# Fitting a minibinder to a regulator of ribonuclease activity B domain

How can a small protein grip a surface that mixes acidic side chains, greasy patches and exposed backbone? Polar groups give up water when they are buried, so they need new partners, while nonpolar groups need a close fit. This is the problem posed by the target, a regulator of ribonuclease activity B domain-containing protein.

Target sequence: MTLPNDENGSVLAEMQAAGIDLSQPIIVEFFQLFEQQENANALAQHLTDSEMDVKVNVHPDQTPNVWDVDCQIEMIPSYDNIIAMEETFEQLARKFDGYNDGWGVHYA

Starting binder, 87 residues: MSLLELAEKFVKVIEERYKNVKIVVVYIDDTYIIFAETENGDKFIRIISKGSIRPIKREYSDEDMLKIISSENSKVYTVENGKLYEV

Predicted structure:
């Protein structure tokens, strides 16, 4: 798999070269930040009410007065899949005055 | 593969992909945190825990790195040819 030279492509290349199996569905987490707890809860409720197969958790960030929304999705972490999900969560977070803060993986 | 071995594999790959990269690694709370600065001045973090990898793509400040290095339970490493050497 040839990966682009942007930040997401570089991260995926690092994971692959380090021996993480990117060809199978794994749990991918997408992170959003909010400066109002009620807005983080609103995104979480919106996702819970939606048809998206996502596990959502809201918790305080280490930074005071900041809240995290963690969205877990089982997916094949291809470059295109990561980009598509980031765009989806960016749009959703913006509706509730939040923004994306990156993504990570759970590996076996 | 141990967490240390995974962290060293990430460091080695980063050194191969980014010429003259400066790397500092911190071990704290069963987690390796890799701080990297490319020769172009871009800064990034990789957080490696058992079962979890979280790339942090936003630039870290020197202040942020120093807070973690100064933590009571931290161990700091320099990197040489993909291997970690405790400071």
């Amino acid at each position: 798999m040839t990966l682009p030279n942007d930040e997401n492509g570089s991260v995926l290349a690092e994971m692959q070269a380090a021996g993480i199996d990117l060809s199978q569905p794994i749990i991918v987490e997408f992170f959003q930040l909010f400066e109002q707890q009620e807005n983080a809860n609103a995104l979480a409720q919106h996702l819970t009410d939606s048809e998206m197969d996502v596990k959502v958790n809201v918790h305080p960030d280490q930074t005071p007065n900041v809240w995290d929304v963690d969205c877990q999705i089982e997916m094949i972490p291809s470059y295109d899949n990561i980009i598509a999900m980031e765009e989806t969560f960016e749009q959703l977070a913006r509706k509730f005055d939040g923004y994306n803060d990156g993504w990570g993986v759970h590996y076996a | 593969m141990s967490l240390l071995e995974l962290a060293e594999k990430f460091v080695k790959v980063i050194e191969e992909r980014y010429k003259n990269v400066k790397i500092v690694v911190v071990y704290i709370d069963d987690t390796y945190i890799i701080f990297a600065e490319t020769e172009n001045g871009d800064k990034f973090i990789r957080i490696i825990s058992k079962g979890s990898i979280r790339p942090i793509k936003r630039e870290y400040s020197d202040e942020d790195m120093l807070k973690i290095i100064s933590s009571e339970n931290s161990k700091v490493y320099t990197v040489e040819n993909g291997k970690l050497y405790e400071v």

The binder's first helix lies against a target helix, and its fourth strand runs alongside a target strand. Each step makes one or more substitutions in the working design, the best one so far. All structures and effects described here come from computation, not from experiment.

## The paired strands

Q: Binder Pro55, in the fourth strand, rests on target Val11 and Trp103. Is predicted binding enhanced by P55L?

A: Yes, enhanced. Leu55 keeps both contacts, reaches target Glu7 and forms a backbone hydrogen bond with target Trp103. Binder Lys57 also gains a backbone bond to target Asp101, although binder Arg54 loses its salt bridge to that residue. Leucine has the backbone NH that proline lacks, which probably lets the strand pairing extend. P55L is kept.

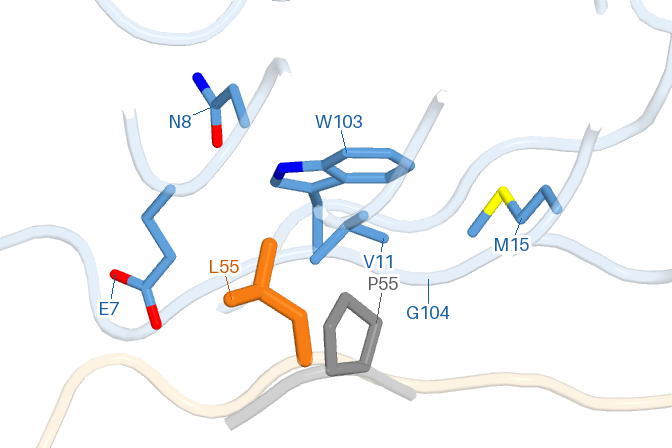
P55L, with the old side chain gray, the new one orange and target residues, including Glu7, Val11 and Trp103, blue. The close-ups each come from a single predicted structure, whose polar contacts are dashed; the description keeps to bonds found in a majority of the models.

Q: Binder Ser52, in the same strand, only grazes target Val105 and Tyr107. What is the predicted effect of S52L on binding?

A: Positive. Leu52 lies against target His106, and binder Arg54 now meets target Gly104. The larger side chain likely covers surface that serine cannot reach. S52L joins the working design.

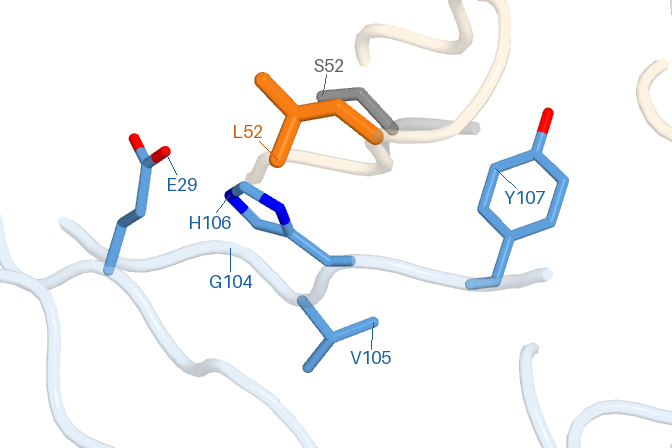
S52L beside target Val105, His106 and Tyr107.

Q: Binder Gly51, in the loop just before this strand, makes two hydrogen bonds to target Tyr107 through its backbone. Does G51E make the modelled association less stable?

A: Yes, much less stable. Glu51 retains only the bond between the two backbones, and binder Ile53 loses touch with target Ile20. The loop may need a shape or a closeness that glycine alone allows. Gly51 stays.

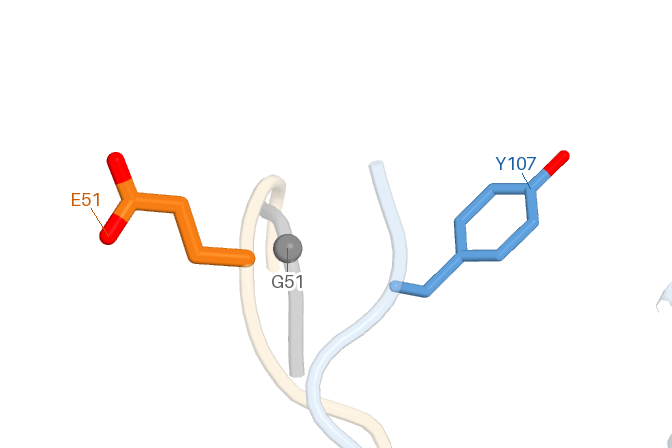
G51E next to target Tyr107.

## The first helix and the sheet

Q: Binder Tyr18, in the loop after the first helix, hydrogen-bonds to target Ser10. Is Y18Q expected to enhance binding?

A: No, it is essentially unaltered. Gln18 finds no lasting partner on the target, which suggests that the lost bond contributes little here. The working design is unchanged.

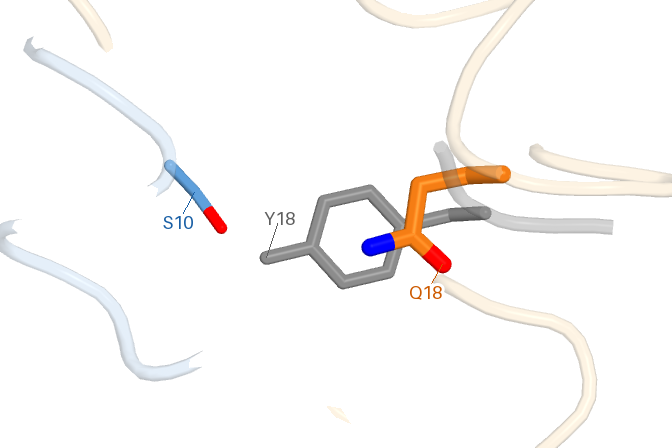
Y18Q near target Ser10.

Q: Binder Ile14, in the helix, touches target Glu14, while binder Ser49, in the third strand, has a backbone hydrogen bond with target Tyr107. What is the computed effect of I14R+S49T on binding?

A: Negative. Arg14 forms salt bridges with target Glu7 and Glu14, and Thr49 preserves the backbone bond, but the fourth strand loses contact with target Ile20 and Gly104. The new charge pairs may not make up for disturbed packing, though neither substitution can be singled out. The pair is dropped.

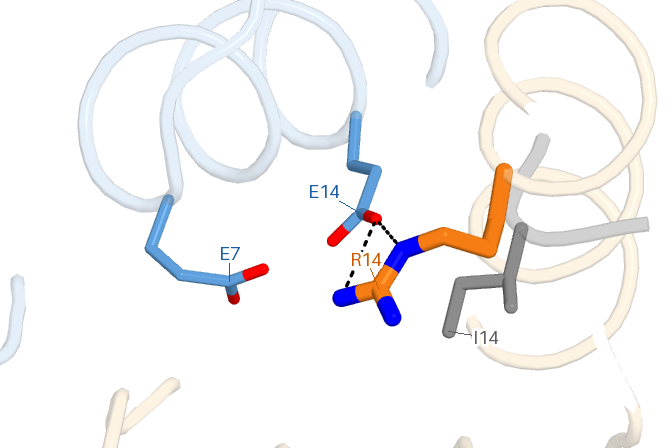
I14R with target Glu7 and Glu14.

Q: Binder Leu55 contacts target Glu7, Val11 and Trp103, pairing with the backbone of the last. Does the reversal L55P make the predicted association less stable?

A: Yes, less stable. Pro55 touches target Val11 and Met15 but makes no backbone bond. Binder Arg54 recovers its salt bridge to target Asp101, apparently without offsetting the loss. This supports the idea that position 55 needs a backbone NH, and Leu55 stays.

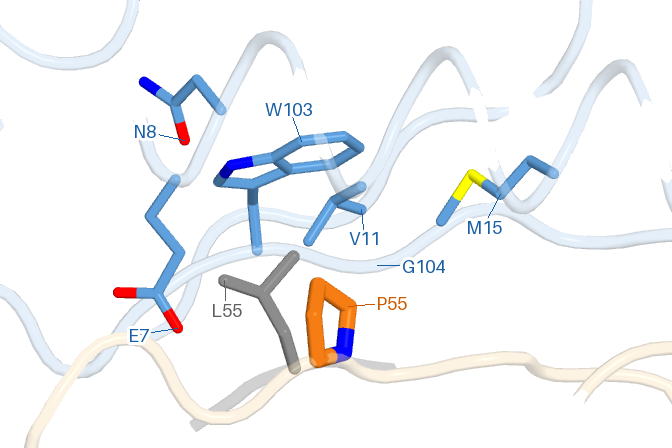
L55P among target Val11, Met15 and Trp103.

Q: Binder Lys9, in the helix, leans on target Ala18. Is modelled binding enhanced by K9A?

A: No, essentially unaltered. Ala9 still reaches target Ala18, so lysine's length and charge seem dispensable here. The substitution is not carried forward.

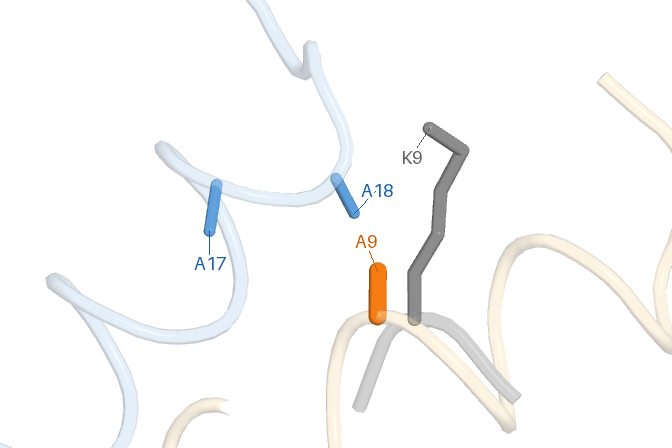
K9A opposite target Ala17 and Ala18.

Q: Binder Val21, in a loop, and Ile28, in the first strand, have no persistent contact with the target. What does V21A+I28V do to predicted binding?

A: The effect is neutral. Neither smaller side chain engages the target, probably because both positions lie outside the interface. Neither is kept.

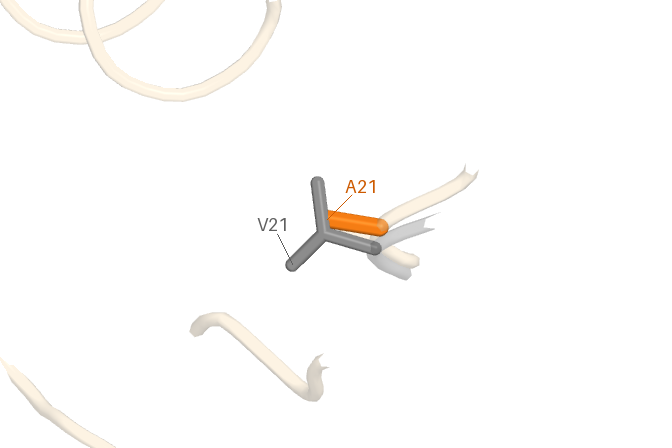
V21A, with no target residue close enough to be drawn.

Q: Binder Arg46, in the third strand, forms salt bridges with target Glu7 and Glu14 and touches Val11. Binder Leu55 sits against target Glu7, Val11 and Trp103. Does R46P+L55Y destabilize the modelled complex?

A: Yes, it becomes less stable. Pro46 loses all of arginine's contacts, and Tyr55 keeps its backbone bond but packs only against target Val11. Lost charge pairing, a strand distorted by proline or a poorly fitting ring could each contribute. Both substitutions are set aside.

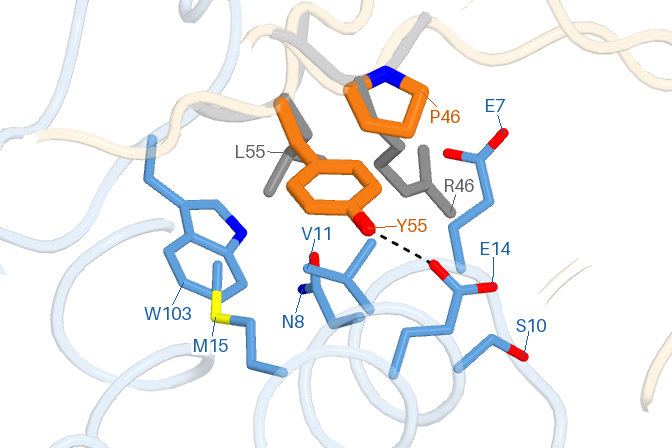
R46P+L55Y with target Glu7, Val11, Glu14 and Trp103.

## The fourth strand and its flanking loops

Q: Binder Gly51 holds target Tyr107 with two hydrogen bonds. Is computed binding enhanced by G51L?

A: No, it is greatly diminished. Leu51 loses the same bond that Glu51 does, and binder Lys57 loses its backbone pairing with target Asp101. Since charged and greasy replacements fare alike, the likely problem is having a side chain here at all. Gly51 remains.

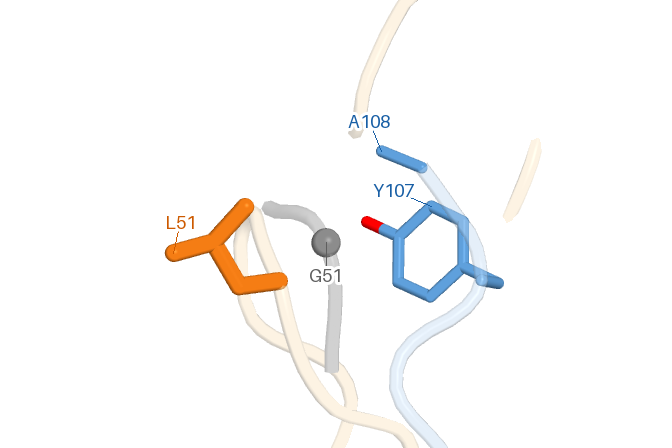
G51L beside target Tyr107 and Ala108.

Q: Binder Leu52 rests on target His106. Binder Lys57, in the loop after the strand, hydrogen-bonds to target Asn8, forms a salt bridge with Glu86, pairs with the Asp101 backbone and touches Gly102. What is the predicted effect of L52V+K57L on binding?

A: Negative. Val52 still meets target His106, and Leu57 keeps the backbone bond while lying along target Asn100, Asp101 and Gly102. Losing the links to target Asn8 and Glu86 is a plausible cause, but this step cannot separate the substitutions. Neither is adopted.

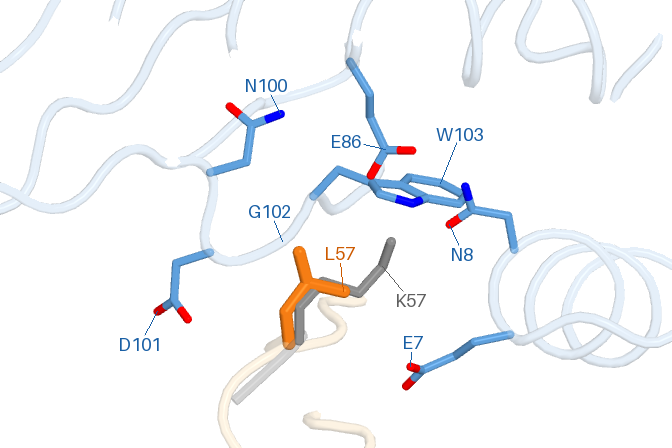
K57L with target Asn8, Glu86, Asn100 and Asp101.

Q: Binder Leu3, early in the helix, brushes target Tyr107, and binder Arg54, in the fourth strand, lies against target Phe31 and Gly104. Does L3H+R54F make the computed association less stable?

A: Yes, stability falls. His3 gains a hydrogen bond to target Tyr107, while Phe54 retains only target Phe31. Removing a positive charge near an acidic surface may be costly, but the contacts do not settle the cause. The pair is discarded.

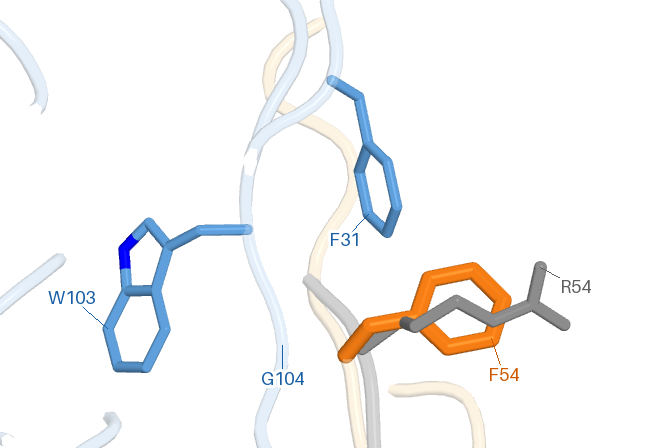
R54F near target Phe31, Trp103 and Gly104.

Q: Binder Ile53 nestles among target Met15, Ile20 and Tyr107 and pairs with the backbone of target Val105. Is I53M predicted to enhance binding?

A: No, binding is diminished in the model. Met53 keeps the backbone bond and adds packing against target Val105, but loses target Met15. Branched isoleucine probably suits both the strand and this patch better than flexible methionine. Ile53 stays.

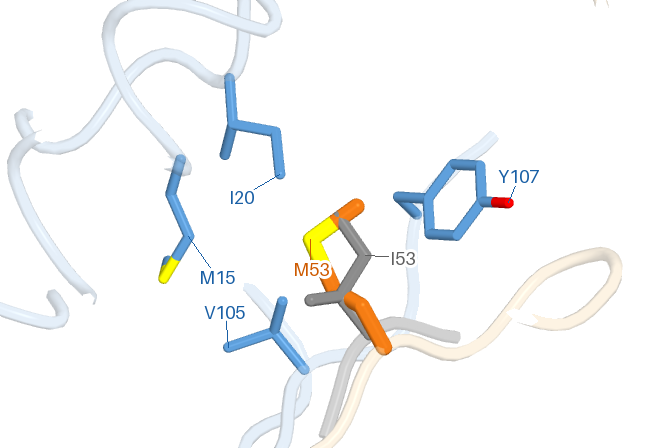
I53M among target Met15, Ile20, Val105 and Tyr107.

Q: Binder Lys57 links target Asn8, Glu86, Asp101 and Gly102. What is the expected effect on binding of K57L alone?

A: Strongly negative. Leu57 touches only target Gly102, and even the backbone bond is gone. Both designs containing Leu57 lose the links to target Asn8 and Glu86, pointing to lysine's charged tip; the extra backbone loss may explain the larger drop here. Lys57 is retained.

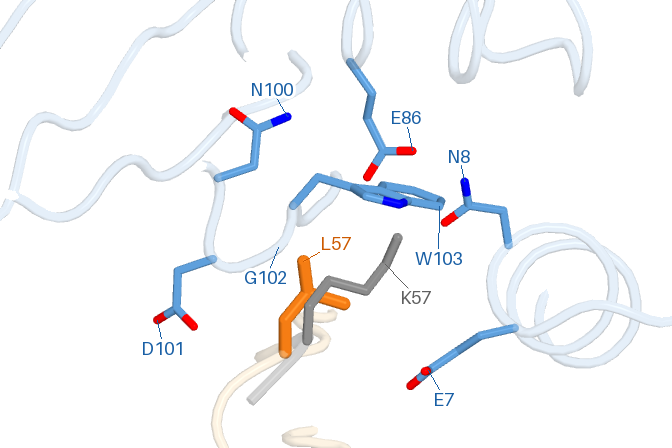
K57L beside target Asn8, Glu86, Asp101 and Gly102.

## The first helix and its neighbours

Q: Binder Leu3 makes only glancing contact with target Tyr107, as does binder Phe44, in the third strand, with target Glu7. Does L3I+F44Y make the predicted association less stable?

A: No, stability is about the same. Ile3 remains marginal and Tyr44 settles against target Glu7. Binder Arg17 gains a hydrogen bond to the backbone of target Pro4, but it and binder Tyr18 lose theirs to target Ser10. Gains and losses may cancel, and the working design is unchanged.

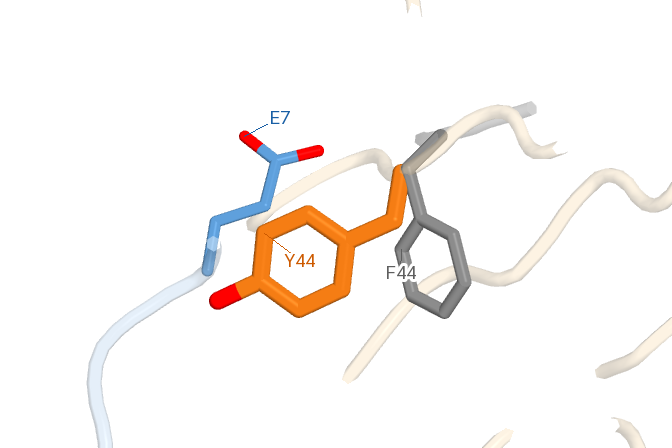
F44Y next to target Glu7.

Q: Binder Ile14 touches target Glu14, and binder Tyr18 hydrogen-bonds to target Ser10. Is predicted binding enhanced by I14R+Y18Q?

A: Yes, enhanced. Arg14 forms a salt bridge with target Glu7 while still touching Glu14, and Gln18 bonds to target Ser10. Binder Arg17 moves from that serine to the backbone of target Leu3 and Pro4. Y18Q alone is neutral and I14R+S49T is unfavorable, so the benefit may depend on the combination, although I14R is never tested alone. Both are kept.

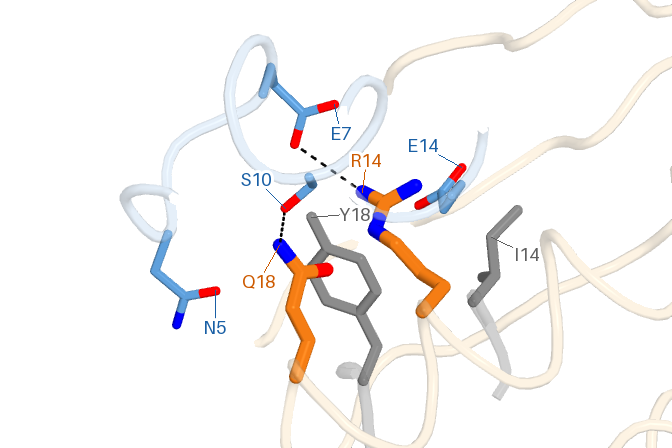
I14R+Y18Q with target Asn5, Glu7, Ser10 and Glu14.

## The whole interface

The best design carries I14R+Y18Q+S52L+P55L and is predicted to bind far better than the starting one, with a confidently modelled interface.

Final sequence: MSLLELAEKFVKVREERQKNVKIVVVYIDDTYIIFAETENGDKFIRIISKGLIRLIKREYSDEDMLKIISSENSKVYTVENGKLYEV

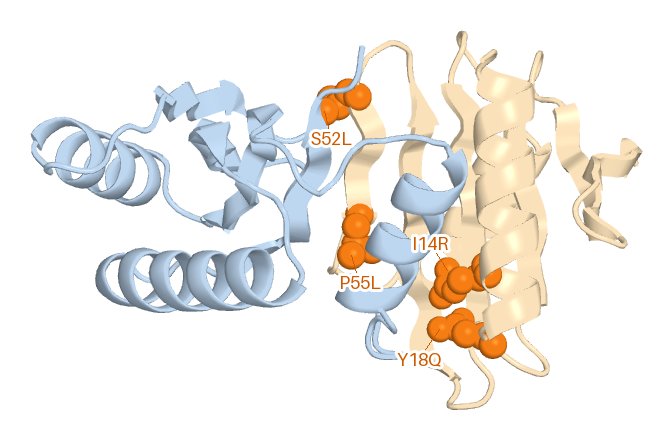
The final complex, with the target pale blue, the binder pale orange and side chains that differ from the start as orange spheres.

The predictions favor a binder whose backbone pairs with target Tyr107, Val105, Trp103 and Asp101. Along that stretch of the binder, they prefer glycine at 51, leucine at 52, branched isoleucine at 53, leucine with its backbone NH at 55, and lysine at 57 to meet target Asn8 and Glu86. Facing target Glu7, Ser10 and Glu14, the favored arrangement has arginines at binder positions 14 and 46 and glutamine at 18, though its support comes from paired substitutions.

In the binder, the predictions argue against a side chain at 51, methionine at 53, proline at 55 and a greasy replacement for the charge at 57.